# Fitting a minibinder to the small subunit of 3-isopropylmalate dehydratase

The surface covered by this binder runs from the target's N-terminal segment, across neighbouring strands and loops, to a helix and tail near the C-terminus. It mixes exposed backbone, acidic side chains and aromatic rings. The target is the small subunit of a bacterial 3-isopropylmalate dehydratase, an enzyme of leucine biosynthesis.

Target sequence: MTNPIITGIVATFDRDNIDTDQIIPTEYLKSIKKFGFGDFLFDGWRYLDEGRLDMVSDERSKNHEFILNKEPYTNSEILLTRDNFGCGSSREHAVWALRDFGFKAVIASSFGDIFYNNCFKNSVLPIILTKDEINHLFEICSSSPTNFEIDLMKKNIMFDDESSYSFDVKESLLDRIVNNLDDVDITLKHKNHIEAFEQTRRTQRPWLFDYSN

Starting minibinder, 64 residues: PEFFYYGNIIIVRFPPSVDAEEFRRLFREYKREAKRYYEPLGFIVLYKTRYLEGKYYIIFFLVN

Here is the predicted structure of the unmutated complex.
Amino acid sequence: MTNPIITGIVATFDRDNIDTDQIIPTEYLKSIKKFGFGDFLFDGWRYLDEGRLDMVSDERSKNHEFILNKEPYTNSEILLTRDNFGCGSSREHAVWALRDFGFKAVIASSFGDIFYNNCFKNSVLPIILTKDEINHLFEICSSSPTNFEIDLMKKNIMFDDESSYSFDVKESLLDRIVNNLDDVDITLKHKNHIEAFEQTRRTQRPWLFDYSN
Amino acid sequence: PEFFYYGNIIIVRFPPSVDAEEFRRLFREYKREAKRYYEPLGFIVLYKTRYLEGKYYIIFFLVN
């Protein structure tokens, strides 16, 4: 499968040095599973209660001031942050937590070295931009929920219709990301859900495209 | 393409004849048209793209 574009709602984490303990606390590393870690992502900031391995997110007391608990950011797929994301102890579980939550890309001015490489192994695209570019993207996101588009063929991030920043990445690493981008969407994987949509609300929300194909 | 509507979500499903380069062009056009229609009505237009079972999709989310 080759989806040439990562698009997604941008969750902003306006901090330096978000370490792997903050991304996924050590107590959740006991699991022998390689999946299901999305419910533990940013546990210390995300929840008000103490968690257990056998709990799911719906069972937790959510901190509604935390961005990932707010609409539309519950559906975020792009993470924007500052310096040194994924620093600290080397653990692939941090990338598993990001991926399992739904993140497809992380944009930062720098990454922990091992974390950076682990992202490519797990279909999460780490993008390095300059500090000035990062500052500008935070300004764009500050007023309202925002989408970015990451064009994997052109290697740029489009943040509005006419503006983009280029990024560098080894082509062999990028090829791994491209070949794995289309792996999960609950809405699309449940064909019955799509069929139910066909019968609802069409006249109340008219689509006004002049579409002649 | 086919259109599906559910609350604040609009899904556009393209036929399997649409390849990656054609999808990039269509995505830009559909995004522009959705924004042109809904932003004057007070919506923020957010979106995702997907490729599933040989077909490209745009999923629009319309926010207050």
């Amino acid at each position: 499968m080759t989806n040439p574009i990562i698009t997604g709602i941008v969750a902003t984490f306006d901090r330096d040095n978000i370490d792997t303990d903050q991304i996924i606390p050590t107590e959740y590393l006991k699991s022998i599973k390689k999946f299901g870690f999305g419910d533990f992502l940013f546990d210390g900031w995300r929840y008000l209660d103490e968690g257990r391995l056998d709990m799911v997110s719906d069972e937790r007391s959510k901190n509604h001031e935390f961005i990932l608990n707010k609409e539309p950011y519950t559906n975020s797929e792009i993470l924007l942050t500052r310096d040194n994301f994924g620093c600290g102890s080397s653990r692939e579980h941090a990338v598993w937590a990001l991926r399992d939550f739904g993140f497809k890309a992380v944009i930062a001015s720098s990454f922990g070295d091992i974390f950076y490489n682990n992202c490519f192994k797990n279909s999460v695209l780490p993008i390095i931009l300059t500090k000035d570019e990062i500052n500008h993207l935070f300004e764009i996101c500050s007023s309202s929920p925002t989408n970015f588009e990451i064009d994997l063929m052109k290697k740029n991030i489009m943040f509005d219709d006419e503006s983009s920043y280029s990024f560098d990445v080894k082509e062999s690493l990028l090829d791994r990301i491209v070949n794995n981008l289309d792996d999960v969407d609950i809405t699309l994987k449940h064909k019955n859900h799509i069929e139910a949509f066909e019968q609802t609300r069409r006249t109340q929300r008219p689509w006004l495209f002049d579409y002649s194909n | 393409p086919e259109f599906f509507y559910y609350g604040n979500i609009i899904i556009v499903r393209f036929p399997p004849s649409v390849d990656a380069e054609e999808f990039r062009r269509l995505f830009r056009e559909y995004k522009r048209e959705a924004k042109r229609y809904y932003e004057p009505l007070g919506f923020i237009v957010l979106y995702k793209t997907r490729y599933l079972e040989g077909k490209y999709y745009i999923i629009f989310f319309l926010v207050n």

All structures and effects described here come from computational predictions assessed at the interface, and none has been measured.

In the starting model, the binder's third strand hydrogen-bonds to target Ile5, Thr7 and Asn147. Its helix reaches target Glu149 and Asp151, while its first two strands meet target Phe197 and Trp207. Each step makes substitutions in the baseline, the best binder so far, and is compared with it.

## 1. p.Phe3Leu

The substitution p.Phe3Leu is predicted to be tolerated, with no gain. In the binder's first strand, Phe3 rests against target Trp207, whereas leucine only grazes target Arg201, and the pose shifts. This aromatic pairing appears dispensable. The starting design remains the baseline.

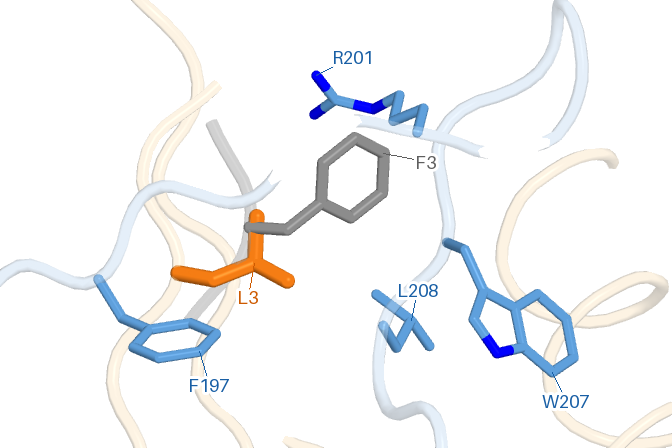
Binder p.Phe3Leu, with the old side chain in gray, the new one in orange, and target Phe197, Arg201, Trp207 and Leu208 in blue. Throughout, dashed lines are the polar contacts of just the one model drawn; some don't hold up in repeat predictions, and the text doesn't count them.

## 2. p.Pro1Ser + p.Lys48Asn + p.Arg50His

Predicted affinity decreases with p.Pro1Ser + p.Lys48Asn + p.Arg50His, so the baseline stays. Binder Pro1 has no stable partner, but third-strand Lys48 and Arg50 both form salt bridges with target Glu77. Removing both charges may contribute, although the variant cannot be placed reliably and its contacts are unknown.

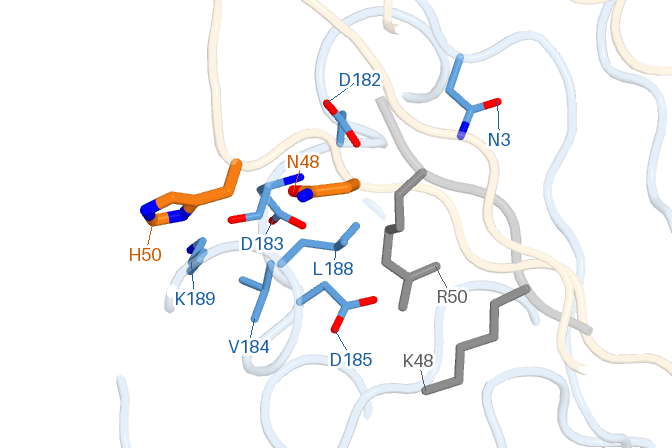
Binder p.Lys48Asn + p.Arg50His, overlaid on the baseline pose, with target Asn3, Asp182, Asp183 and Asp185.

## 3. p.Tyr30Leu + p.Tyr51Lys + p.Leu52Val

The combination p.Tyr30Leu + p.Tyr51Lys + p.Leu52Val comes out behind in the prediction and is dropped. Binder Tyr51 lies against target Met1 and Asp182, while binder Tyr30 and Leu52 just brush target Trp207 and Asp182, respectively. No dependable pose emerges, and this step alone cannot assign blame.

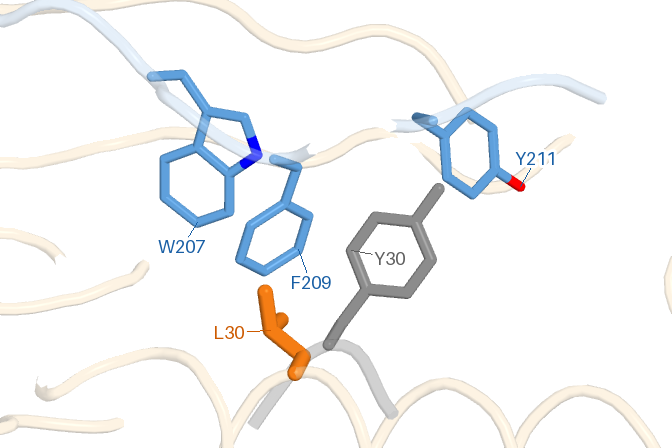
Binder p.Tyr30Leu, overlaid on the baseline pose, with target Trp207, Phe209 and Tyr211.

## 4. p.Ile9Thr

With p.Ile9Thr, predicted affinity is about unchanged, and the baseline holds. Neither side chain at this second-strand position keeps a contact with the target. Elsewhere, binder Tyr30 settles against target Trp207, while binder Lys31 loses its packing against target Glu149 and its salt bridge to target Asp161.

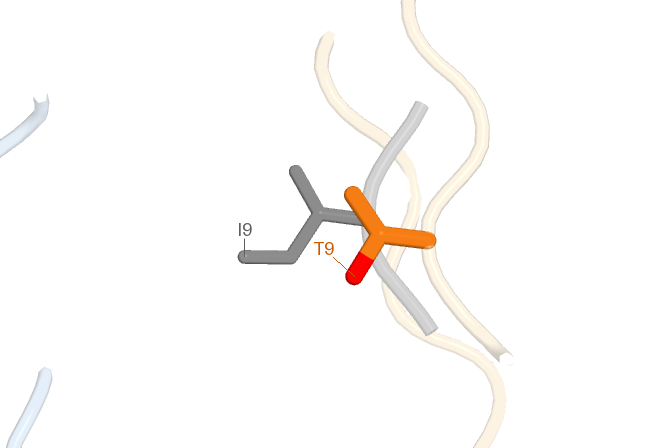
Binder p.Ile9Thr, with no target residue near enough to draw.

## 5. p.Ala20Glu + p.Glu21Asp + p.Glu53Asn

Together, p.Ala20Glu + p.Glu21Asp + p.Glu53Asn are predicted to weaken binding and are discarded. In the binder's helix, Ala20 sits against target Pro4 and Glu21 skims target Met153. In a binder loop, Glu53 pairs with target Lys191. A larger, charged residue may fit poorly beside the proline, but the new pose is uncertain and the substitutions cannot be separated.

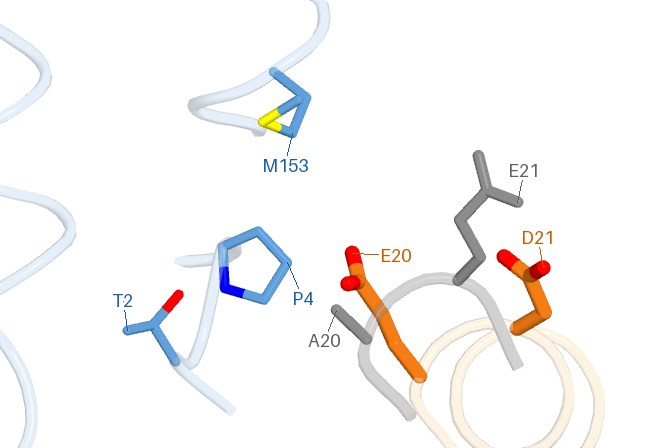
Binder p.Ala20Glu + p.Glu21Asp beside target Thr2, Pro4 and Met153.

## 6. p.Phe27Tyr + p.Tyr51Phe + p.Val63Leu

The set p.Phe27Tyr + p.Tyr51Phe + p.Val63Leu brings a predicted loss and is not kept. Binder Phe27 covers target Ile5, Thr7 and Glu149, binder Tyr51 meets target Met1 and Asp182, and binder Val63 touches target Pro72. The changes are conservative, yet the variant has no trustworthy placement, leaving the cause unresolved.

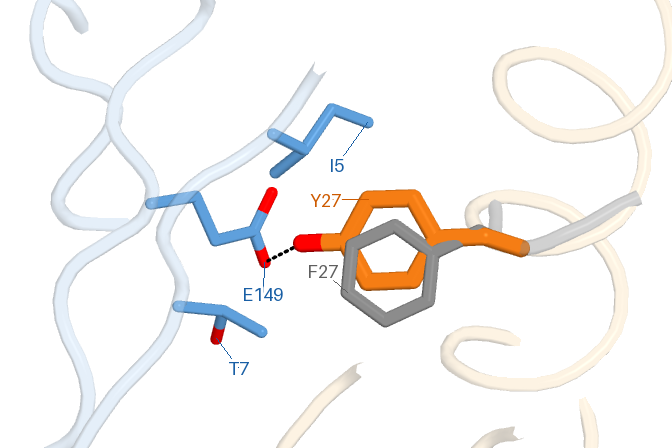
Binder p.Phe27Tyr with target Ile5, Thr7 and Glu149.

## 7. p.Pro1Ser

Alone, p.Pro1Ser is neutral in the prediction, leaving the baseline in place. Neither proline nor serine at the binder's N-terminus engages the target consistently. This substitution by itself does not reproduce the loss in step 2.

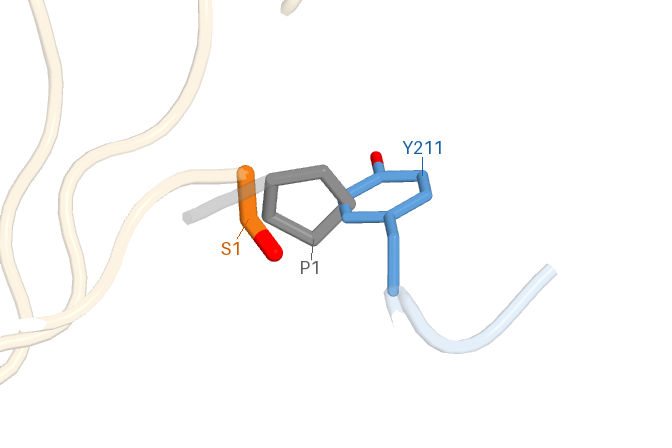
Binder p.Pro1Ser with target Tyr211.

## 8. p.Arg50Tyr

Predicted affinity holds about level with p.Arg50Tyr, which is not adopted. Binder Arg50 forms a salt bridge with target Glu77 but also sits near the positive charge of target Lys104. Tyrosine hydrogen-bonds to the same glutamate and leans on target Ile186. Less repulsion and new packing plausibly offset the missing salt bridge.

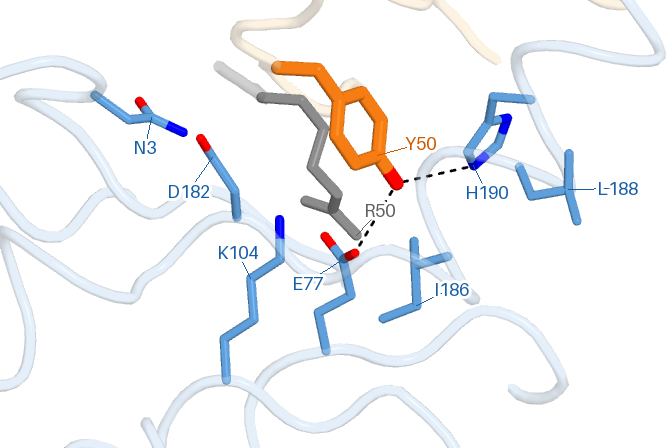
Binder p.Arg50Tyr among target Glu77, Lys104, Asp182 and Ile186.

## 9. p.Arg24Tyr + p.Glu39Arg + p.Glu53Asp

The trio p.Arg24Tyr + p.Glu39Arg + p.Glu53Asp is predicted to be tolerated, without displacing the baseline. In the binder's helix, Arg24 touches target Pro4, Ile5 and Met153 and pairs with target Asp151, while tyrosine keeps only the Ile5 contact. Binder position 39 has no lasting contact either way, and binder Asp53 loses the salt bridge to target Lys191. Neither bridge seems essential.

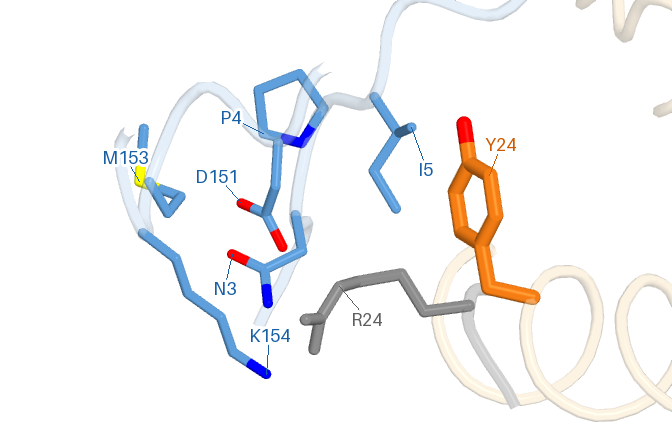
Binder p.Arg24Tyr with target Pro4, Ile5, Asp151 and Met153.

## 10. p.Tyr5Phe

The prediction puts p.Tyr5Phe roughly even with the baseline, which stands. Both rings, on the binder's first strand, lie against target Arg202. Phenylalanine adds contact with target Pro206, while the backbone hydrogen bond to target Thr200 disappears. The tyrosine hydroxyl appears unnecessary.

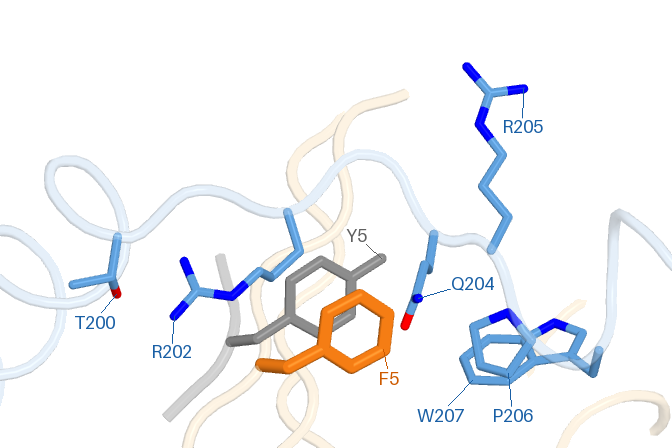
Binder p.Tyr5Phe near target Thr200, Arg202, Pro206 and Trp207.

## 11. p.Tyr30Leu

By itself, p.Tyr30Leu is predicted to be damaging and is rejected. Binder Tyr30 makes only a glancing contact with target Trp207, which hardly explains the result, and the variant gives no reliable pose. The ring may help support the binder's helix. This substitution could be enough to account for step 3.

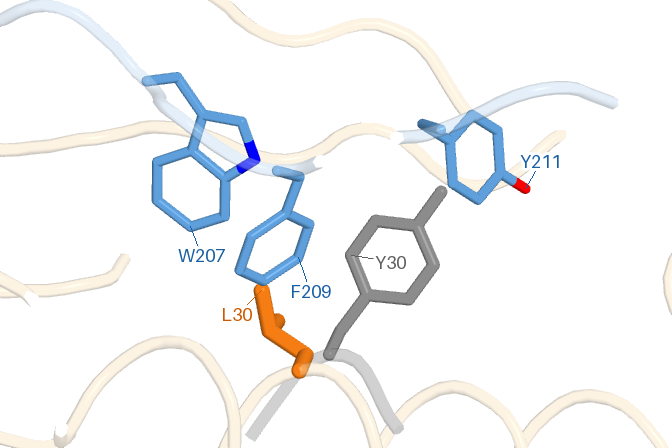
Binder p.Tyr30Leu, superimposed on the baseline pose, beside target Trp207, Phe209 and Tyr211.

## 12. p.Lys31Tyr

With p.Lys31Tyr, predicted affinity decreases, and the baseline is retained. From the binder's helix, Lys31 forms salt bridges with target Glu149 and Asp161. A bulky, neutral ring probably suits this acidic patch less well, though the variant's pose is unresolved. Since step 4 loses the Asp161 bridge without cost, target Glu149 may be the more important partner.

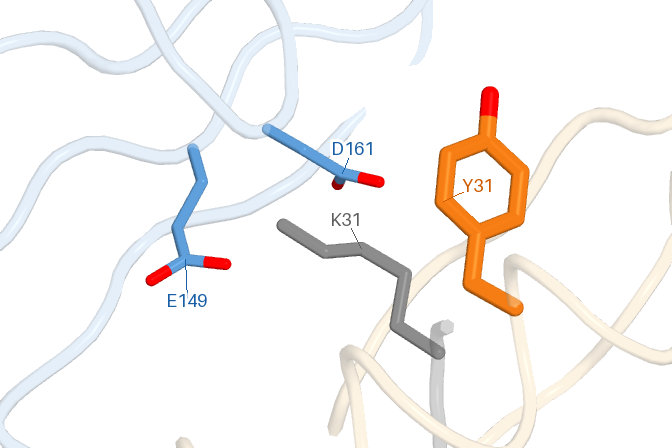
Binder p.Lys31Tyr with target Glu149 and Asp161.

## 13. p.Tyr38Phe

The substitution p.Tyr38Phe makes little difference to predicted affinity and is not carried forward. Tyr38, in the binder's helix, presses against target Trp207, which phenylalanine scarcely reaches. As in step 1, loosening one contact with this tryptophan seems affordable.

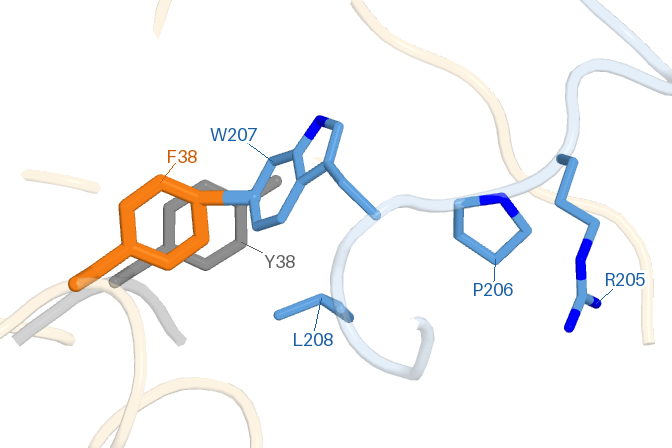
Binder p.Tyr38Phe near target Arg205, Pro206, Trp207 and Leu208.

## 14. p.Arg24Tyr

Taken alone, p.Arg24Tyr ties with the baseline in the prediction and does not replace it. Here tyrosine contacts target Pro4 and Ile5, and hydrogen-bonds to target Asn3 and the Ile5 backbone. These bonds, and the removal of a positive charge near target Lys154, may balance the lost salt bridge to target Asp151, although step 9 is neutral without the hydrogen bonds.

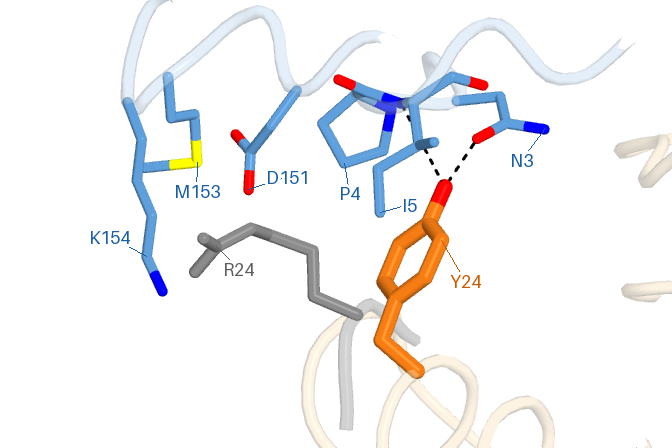
Binder p.Arg24Tyr with target Asn3, Pro4, Ile5, Asp151 and Lys154.

## 15. p.Pro1Ser + p.Ile11Arg + p.Lys48Asn

The combination p.Pro1Ser + p.Ile11Arg + p.Lys48Asn produces a large predicted gain and becomes the new baseline. Where binder Lys48 forms a salt bridge with target Glu77, asparagine hydrogen-bonds to that glutamate and to the backbone of target Ile9 and Asn75. Its short amide can both donate and accept hydrogen bonds, which may suit this polar site.

Binder Ser1 only brushes target Arg202 and Thr203. In the binder's second strand, Arg11 gives up isoleucine's contact with target Phe197 and finds no stable replacement. Elsewhere, the backbone of binder Thr49 gains a hydrogen bond to target Lys104, and binder Arg50 meets target Asp183. The third strand appears better seated, but this step cannot credit any one substitution.

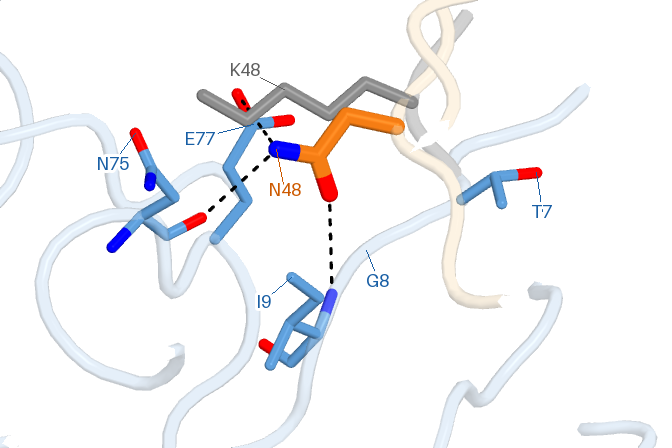
Binder p.Lys48Asn with target Thr7, Gly8, Ile9, Asn75 and Glu77.

## 16. p.Arg50His

Adding p.Arg50His is predicted to strengthen binding, and it joins the baseline. Histidine replaces arginine's salt bridge to target Glu77 with a hydrogen bond, keeps the contact with target Asp183, and adds packing against target Glu77 and Ile186. Binder Thr49 also gains a hydrogen bond to target Thr7. A compact, mostly neutral ring probably sits more comfortably beside target Lys104, though removing the charge with tyrosine brings no gain in step 8.

Context matters here. This design contains every substitution from step 2, which is a predicted loss, and differs from that variant only by p.Ile11Arg. Binder Arg11 therefore makes the difference in this background, although the contacts do not establish why.

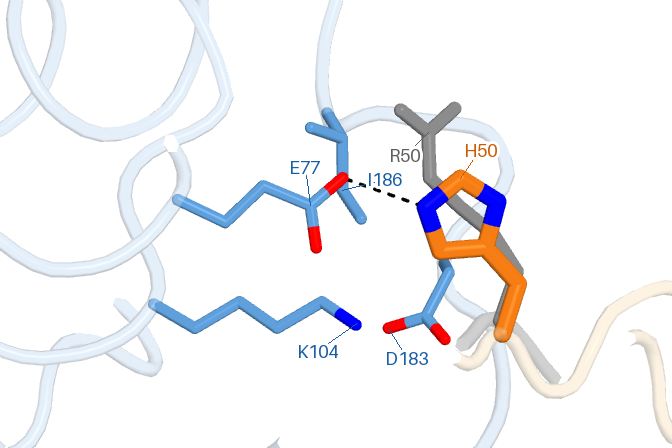
Binder p.Arg50His with target Glu77, Lys104, Asp183 and Ile186.

## The resulting design

The best design is that of step 16, carrying p.Pro1Ser + p.Ile11Arg + p.Lys48Asn + p.Arg50His. It comes out far ahead of the starting binder in the prediction.

Final sequence: SEFFYYGNIIRVRFPPSVDAEEFRRLFREYKREAKRYYEPLGFIVLYNTHYLEGKYYIIFFLVN

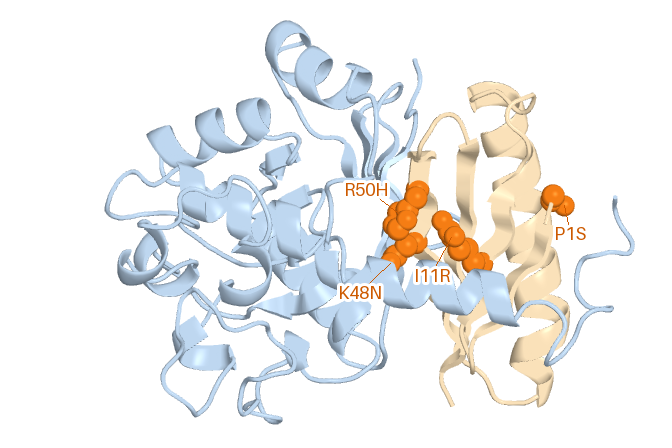
The whole final complex, with the target in pale blue, the binder in pale orange, and side chains that differ from the start as orange spheres.

## What this target wants from a binder

The predictions favor an interface built around the binder's third strand. Hydrophobic Leu46 on that strand nestles among target Ile9, Pro72 and Pro145, and binder Tyr47, Thr49 and Tyr51 supply hydrogen bonds to target Asn147, Thr7 and Asp183, respectively. Facing target Glu77, the favored binder residues are the compact, polar Asn48 and His50, provided that Arg11 accompanies them.

In the final model, that arginine lies against target Ile194 and Phe197, and binder aromatics Phe4 and Tyr6 also cover the latter. On the binder's helix, the predictions favor keeping tyrosine at position 30 and a positive lysine at 31, opposite target Glu149. Binder positions 1, 3, 5, 9, 24 and 38 each tolerate the single replacement tried.

The binder changes to avoid are leucine at 30, tyrosine at 31, and the Asn48 and His50 pair while position 11 is still isoleucine. The grouped substitutions at 20, 21 and 53, and at 27, 51 and 63, are also predicted losses, with no single cause identified. Above all, the predictions favor choosing binder positions 11, 48 and 50 as a set.